# Mutating a helical minibinder against a Burkholderia gladioli TetR/AcrR regulator

The starting design was a 91-residue minibinder that laid two long helices across a largely helical surface of its target, a TetR/AcrR family transcriptional regulator from Burkholderia gladioli. All structures and binding effects here are model predictions, and experiments might show something different.

Target sequence: MRYRVGNAGLPASKDLKEELIEAVLQLYSNGVVHALFDPVAHISDPREQIVEFFDVRKITGRMLTRGCLGTKAAQEYAGKHDGIVELGIAAGARGEVKFLELCKRAGFARPQRLAKQLNLLLQGALALSHASGETSAFLLAKDAASAILEQAPLLQSARE

Starting binder: MDIIEELEKEKKKREKKTEKEIAKVEKEVTDLIKDFYNNNFLPYVTKIKEIEKNSDGNSEESKKEKKKIKKKAKKESDELYDAVMEIIKRY

Here is the predicted structure of the unmutated complex.
């Protein structure tokens, strides 16, 4: 049997419990990311898709923010099963992975750094919207994301 | 049949059972997500966009309606989260 999608680097000897939990975490996390990006999936320009995603997050607000099922699984198994804790942490990064995918398609020179910056903006807007009960923080995050993407250097080869 | 042949046979039987159990859990989770997406998430996004497109989208009545819909949507997304966590706890 091959390891499941996600390729977390787990050893071939992981038990049935780990395989089942990994499958559940990956399916849930990928499904949540897919749902959240679906309203902007028609946008062909990956830069525009990222910027418009923050408008979608303003609409969705706190919905699916518990998409950190991996964090809950890590808490449940803390001190009991280190392999499941690592799976939980990896699953919690799925939104950043989607930003990374889009940044790579856009041809940015440092897509990993940019994806982390975009995720910081997203997490900050989520935190501020939770504290205030308002979603205007997503409009500020959208403006910041747009500015970061305009200034980010492109790979020279991406123009060919 | 020698002992090595018997051990290999038992190993293959366990691997097939494991694959079947994983497929069952994958279907369970997929069905929960699809149901949530089609019956809760898409209707919510559509309704909020409809309210905000309306010229009175910033009225007190519109704000109250959006808040009620957002509260229900969060509850339903938390229920999906809880249902999937219960599947995880099964193991």
């Amino acid at each position: 049997m091959r390891y499941r999608v996600g390729n977390a680097g787990l050893p071939a000897s992981k038990d049935l419990k780990e395989e089942l939990i990994e499958a559940v975490l990956q399916l849930y996390s990928n499904g949540v990311v897919h749902a959240l990006f679906d309203p902007v999936a028609h946008i062909s320009d990956p830069r525009e898709q990222i910027v418009e995603f923050f408008d979608v997050r303003k609409i969705t607000g706190r919905m699916l923010t518990r998409g950190c099922l991996g964090t809950k699984a890590a808490q449940e198994y803390a001190g009991k099963h280190d392999g499941i804790v690592e799976l939980g942490i990896a699953a919690g990064a799925r939104g950043e992975v989607k930003f990374l995918e889009l940044c790579k398609r856009a041809g940015f020179a440092r897509p990993q750094r940019l994806a982390k910056q975009l995720n910081l903006l997203l997490q900050g807007a989520l935190a501020l919207s939770h504290a205030s009960g308002e979603t205007s923080a997503f409009l500020l995050a959208k403006d910041a994301a747009s500015a970061i993407l305009e200034q980010a250097p492109l790979l020279q080869s991406a123009r060919e | 049949m020698d002992i090595i042949e018997e051990l290999e046979k038992e190993k293959k039987k366990r691997e097939k059972k494991t694959e079947k159990e994983i497929a069952k859990v994958e279907k369970e989770v997929t069905d929960l997500i699809k149901d949530f997406y089609n019956n809760n998430f898409l209707p919510y996004v559509t309704k909020i966009k409809e309210i905000e497109k309306n010229s009175d989208g910033n009225s007190e009545e519109s704000k109250k309606e959006k808040k009620k819909i957002k509260k229900k949507a969060k509850k339903e997304s938390d229920e999906l989260y809880d249902a999937v966590m219960e599947i995880i706890k099964r193991y």

The binder's first helix ran along the target's Leu20, Val24 and Leu27, then past Ala35 and Asp38 toward Ile59. Its second helix came back over the target's Met63, Leu64, Arg66 and Leu69. Every mutation below is in the binder.

## V25Y + V45L + Y81M

According to the structural model, V25Y + V45L + Y81M sharply decreased binding. The binder's Val25 had packed on the target's Leu20, Val45 had grazed its Ile59 and Thr60, and Tyr81 had covered its Arg66, Leu69 and Lys72. The variant had no reliable pose, so crowding at 25 and loss of the broad ring at 81 are only possible causes.

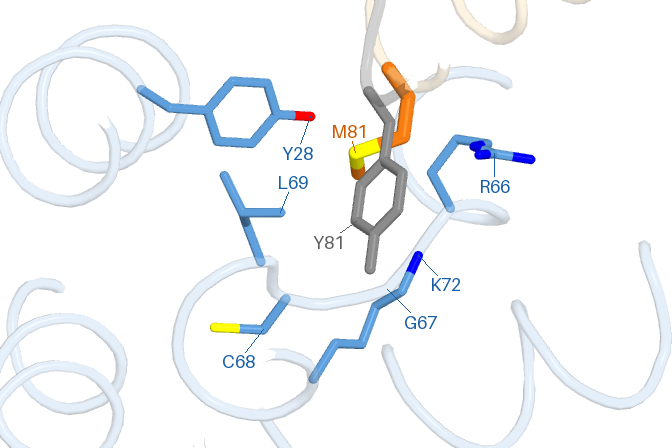
Y81M beside the target's Arg66, Leu69 and Lys72, with the old side chain gray, the new one orange and target residues blue. The close-ups each come from a single predicted structure, whose polar contacts are dashed; the text counts only contacts that most of the models share.

## V29M + F41Q + K49M

V29M + F41Q + K49M gave a weaker predicted binder than the starting design. The binder's Val29 had touched the target's Val24 and Leu27, while Lys49 was peripheral. Phe41 had sat among the target's Ala35, Thr60, Met63 and Leu64, a mostly nonpolar pocket that would seem a poor home for glutamine. The model could not place this variant with confidence.

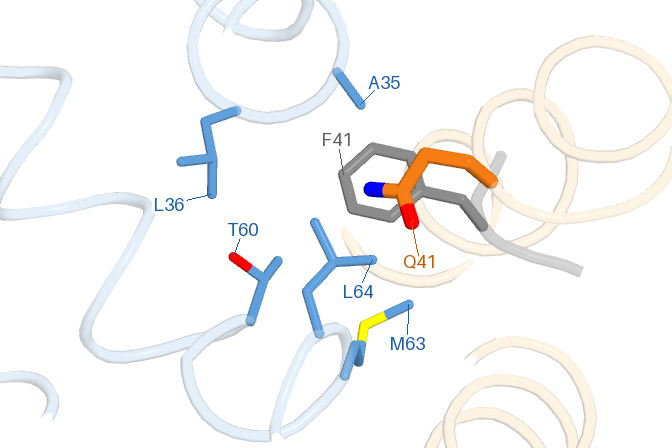
F41Q among the target's Ala35, Thr60, Met63 and Leu64.

## E21F + V29I

For modelled binding, E21F + V29I was highly detrimental. The binder's Glu21 had only brushed the target's Leu20, and isoleucine added just one carbon to Val29. The old contacts do not explain so large a drop, and there was no dependable new pose to inspect.

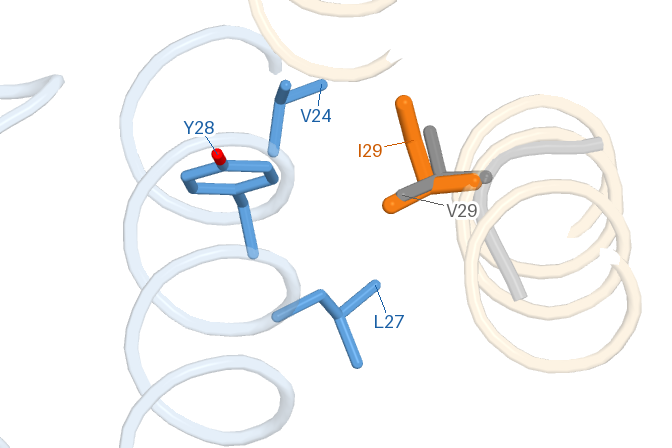
V29I next to the target's Val24, Leu27 and Tyr28.

## S77N + Y91R

With S77N + Y91R, predicted affinity fell steeply, and the binding mode became uncertain. The binder's Ser77 had hydrogen-bonded to the backbone of the target's Leu64, a close approach that may leave little room for asparagine. Arginine at 91 also replaced a ring that had rested on the target's Leu20 with a charged chain.

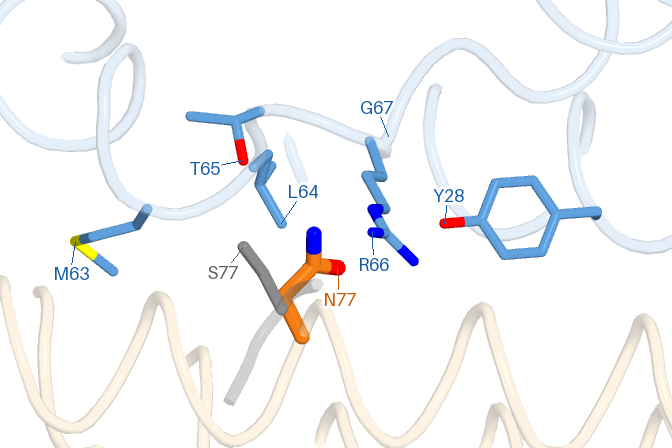
S77N near the target's Met63, Leu64 and Thr65.

## T30S + D82P

When T30S + D82P was introduced, the modelled complex was much weaker, with no convincing pose. The binder's Thr30 had hardly reached the target's Leu27, but Asp82 had formed a salt bridge with its Arg66. Proline is the likelier culprit, since it removes that charge and lacks the backbone NH a helix needs.

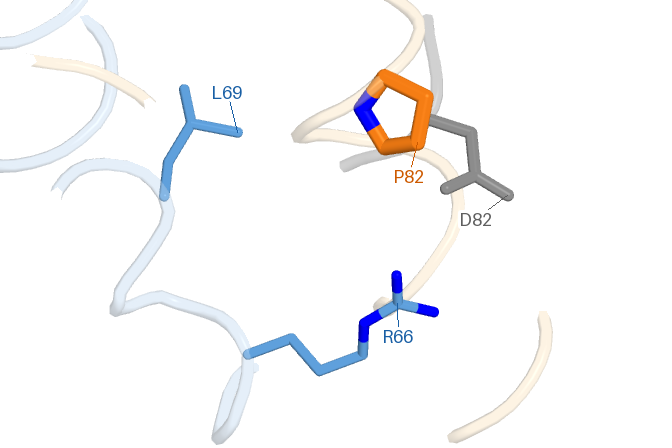
D82P laid onto the earlier design's pose, by the target's Arg66 and Leu69.

## I22M + E26Y + I88F

The model indicated that I22M + E26Y + I88F greatly reduced binding. The binder's Ile22 had packed on the target's Glu19 and Leu20, Glu26 on its Leu27, and Ile88 between its Ile21, Val24 and Leu69. Two new rings may have overfilled an already fitted surface, though no trustworthy pose emerged to check this.

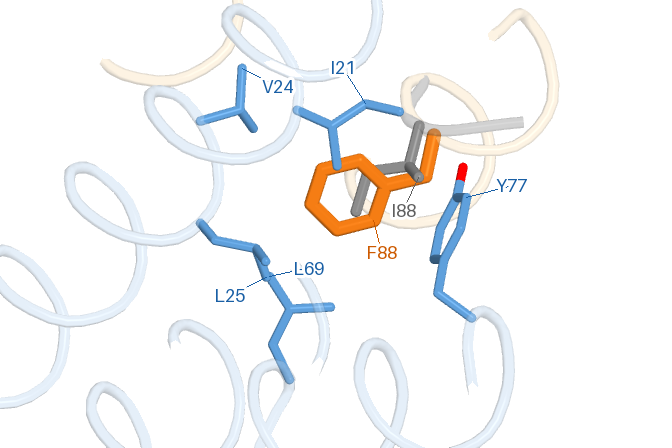
I88F facing the target's Ile21, Val24 and Leu69.

## L42N + A73F

Against the starting design, L42N + A73F was predicted to bind less well and could not be positioned reliably. The binder's Leu42 had made only glancing contact with the target's Asp38. Ala73 had lain directly on the target's Met63, and a spot that suits a methyl group may not take a phenyl ring.

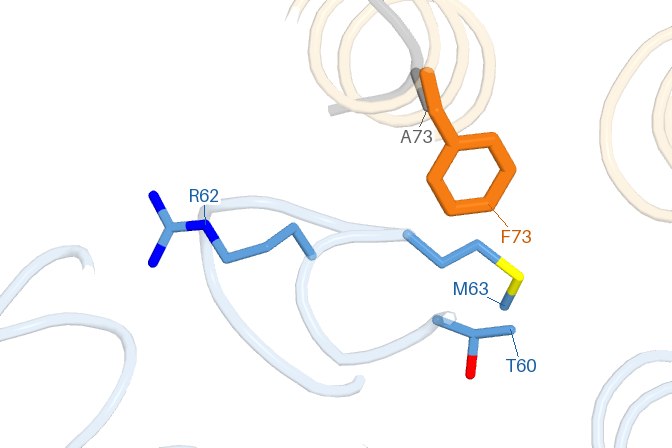
A73F alongside the target's Thr60, Arg62 and Met63.

## V29I + T30S + F36Q

V29I + T30S + F36Q was detrimental to predicted binding, again leaving the pose unresolved. Besides two conservative changes near the target's Leu27, it made polar the binder's Phe36, which had packed on the target's Leu64. Losing that nonpolar contact could matter, but both other mutations had also appeared in weaker variants.

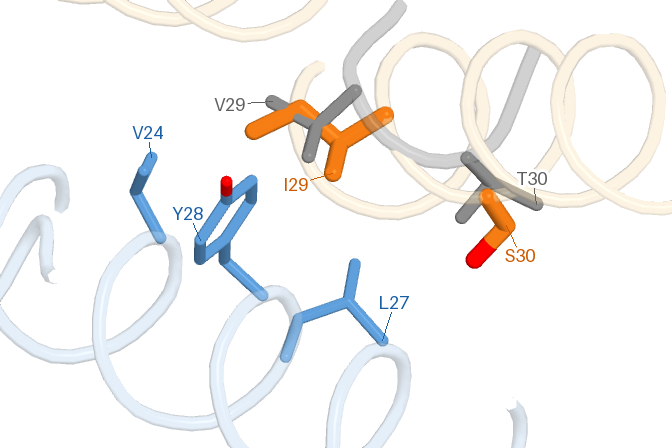
V29I and T30S near the target's Val24, Leu27 and Tyr28.

## E26A + M85E

With E26A + M85E, computed affinity dropped a long way. Alanine shortened a side chain that had reached the target's Leu27. The binder's Met85 had touched the target's Leu69, Lys72 and Glu76, so glutamate would put negative charge beside a leucine and another acid. Without a credible pose, that mismatch remains an inference.

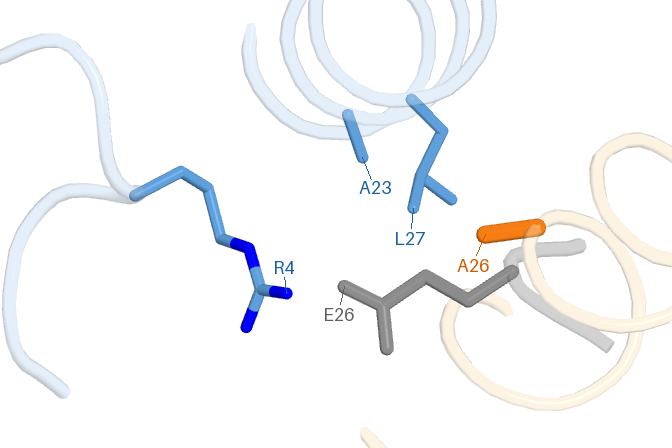
E26A laid onto the earlier design's pose, near the target's Ala23 and Leu27.

## F36L + L42F + D78R

Introducing F36L + L42F + D78R made the predicted complex far weaker and its geometry unclear. It shrank the binder side chain on the target's Leu64 and enlarged the one near its Asp38. The binder's Asp78 had lain against the target's Arg66, so a second arginine there may have been repelled.

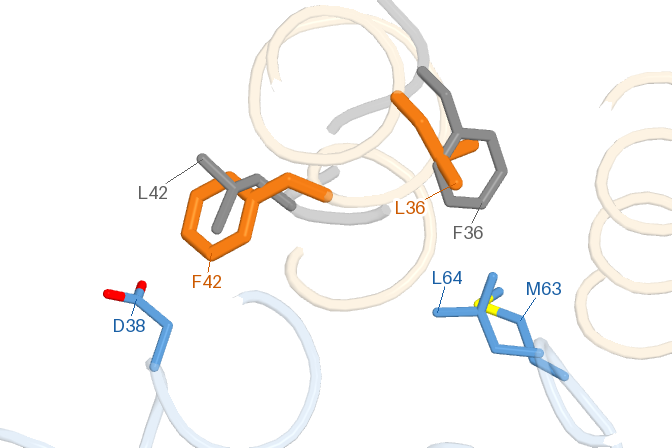
F36L and L42F laid onto the earlier design's pose, with the target's Asp38, Met63 and Leu64.

## T18I + I33N + K89F

In the model, T18I + I33N + K89F decreased binding. The binder's Thr18 had packed on the target's Leu16, Lys89 had skimmed its Glu76, and Ile33 had loosely faced its Leu27, Tyr28 and Gly31. Asparagine may suit that last, nonpolar patch poorly, but the variant gave no firm pose. The starting design remained the best design so far.

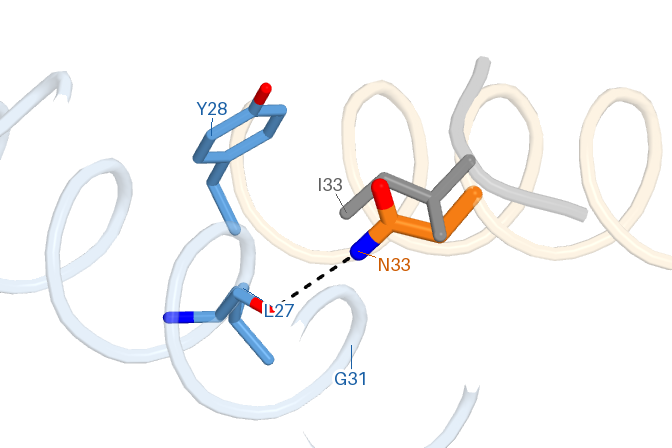
I33N opposite the target's Leu27, Tyr28 and Gly31.

## K49R + D78N

K49R + D78N was predicted to be a much stronger binder than the starting design. The binder's Asp78 had simply packed on the target's Arg66. Asn78 kept that contact, reached the target's Leu64, and hydrogen-bonded to its Thr65 and to the backbone at Thr65 and Arg66. An amide can donate hydrogen bonds as well as accept them, which plausibly suits an exposed loop.

The binder's Arg49 stayed in light contact with the target's Pro39 and Ile59, now also Val56, while Lys74 moved from the target's Arg62 to Thr65. The contacts point toward Asn78, but neither mutation was tried alone. Both were carried forward.

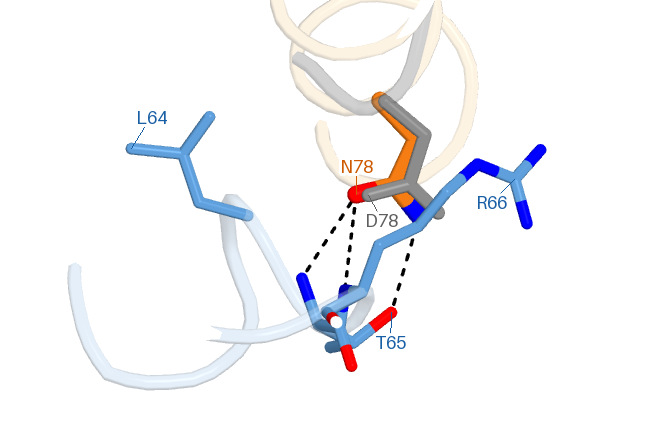
D78N at the target's Leu64, Thr65 and Arg66.

## I33L + Y37R + N38F

For predicted binding, I33L + Y37R + N38F was beneficial. In the best design so far, the binder's Ile33 had packed only on the target's Gly31, whereas Leu33 also covered Leu27 and Tyr28. Arg37 turned the tyrosine's hydrogen bond with the target's Asp38 into a salt bridge and touched its His34 and Ala35. The binder's Phe38 packed on that same aspartate, where asparagine had made no lasting contact.

The binder's Leu42 and Val45 also settled onto the target's Pro39, although Tyr44 lost its hydrogen bond to the backbone of the target's Ile59. Fuller packing and charge pairing could both have helped, and all three mutations were kept.

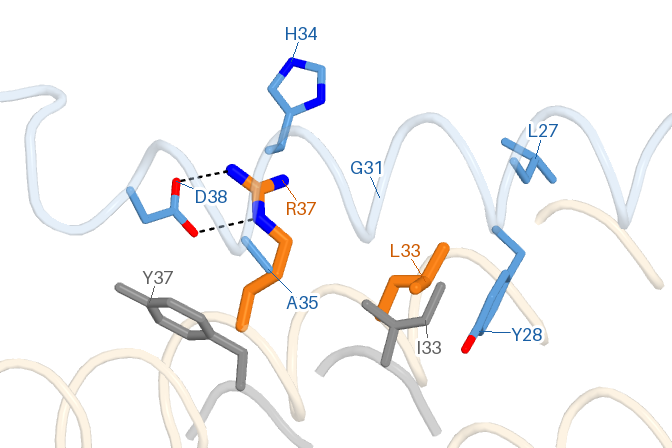
Y37R and I33L with the target's Leu27, Tyr28, His34 and Asp38.

## V29I + R37H

With V29I + R37H, modelled affinity fell below that of the best design so far. The binder's Ile29 touched the target's Val24 and Leu27 just as valine had. His37, shorter and mostly neutral, offered the target's Asp38 a hydrogen bond in place of the salt bridge. Contacts were also lost from the binder's Leu33, Phe38 and Phe41. The missing charge is an attractive explanation, but V29I had now featured in three weaker variants and cannot be cleared. Neither mutation was kept.

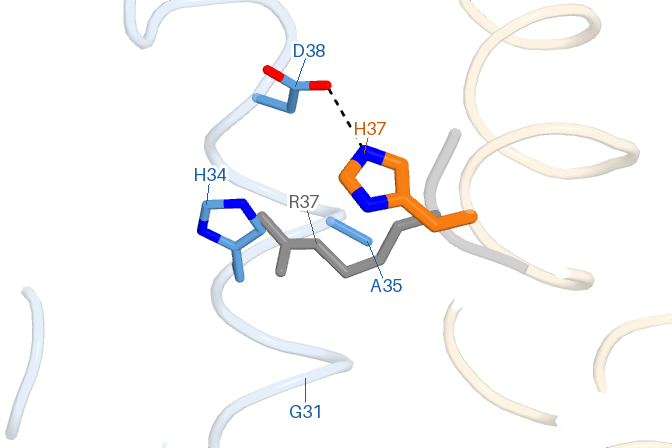
R37H beside the target's His34, Ala35 and Asp38.

## E6R + V84L + M85W

When E6R + V84L + M85W was introduced, the predicted complex was weaker. Binder position 6 stayed off the interface. Leu84 added the target's Val24 to valine's contacts with Tyr28 and Leu69, and Trp85 spread from the target's Leu69 onto its Lys72, Ala73 and Glu76. Farther away, the binder's Leu33, Phe38 and Arg49 lost contact with the target's Gly31, Asp38 and Val56, respectively. The extra bulk may have shifted the binder, trading distant contacts for local ones, and these mutations were dropped.

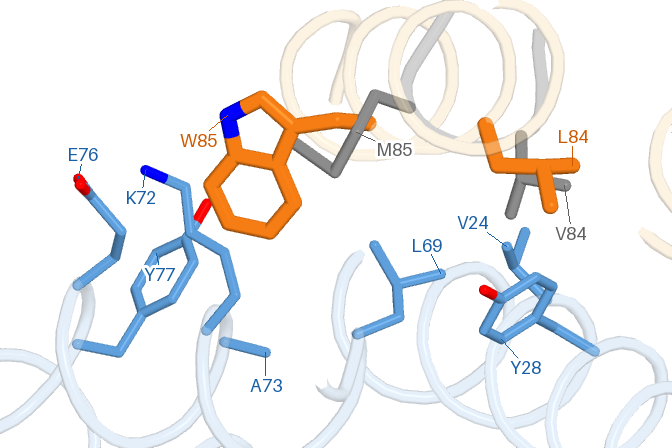
M85W and V84L against the target's Val24, Tyr28, Leu69 and Glu76.

## What this target wants from a binder

The best design overall carried I33L + Y37R + N38F + K49R + D78N. It had a confidently modelled interface and was predicted to bind far better than the start.

Final binder: MDIIEELEKEKKKREKKTEKEIAKVEKEVTDLLKDFRFNNFLPYVTKIREIEKNSDGNSEESKKEKKKIKKKAKKESNELYDAVMEIIKRY

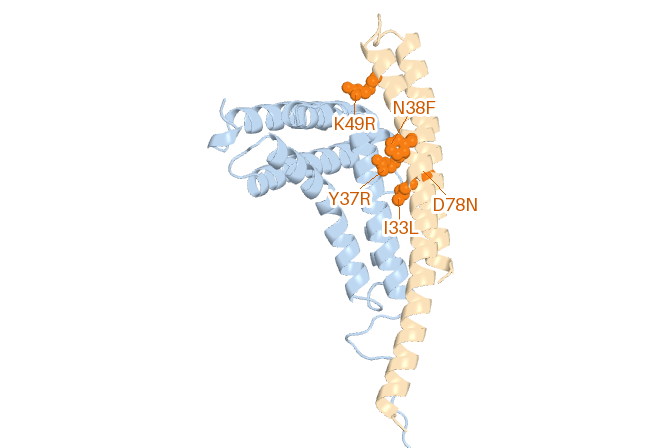
The whole final complex, with the target pale blue, the binder pale orange and side chains that differ from the start as orange spheres.

The predictions favored a closely fitted nonpolar core: binder Val29 and Leu33 on the target's Leu27 region, Phe41 in the pocket by its Met63 and Leu64, and Val84, Met85 and Ile88 around its Leu69. Near the target's Met63, they favored keeping the small Ala73 and Ser77.

Around that core, they favored matched polar groups, with binder Arg37 pairing with the target's Asp38, flanked by Phe38, and binder Asp82 pairing with the target's Arg66. In the final model, the binder's Arg49 bonded to the target's Glu52 and Pro39 backbone. Asn78 still packed on the target's Arg66, but its earlier hydrogen bonds did not recur, so they are less certain.

The predictions disfavored variants that added bulk at already packed positions, made nonpolar contacts polar, aimed positive charge at the target's Arg66 or put proline in a helix. Since every variant combined mutations, these preferences are inferences about patterns, with no single substitution established on its own.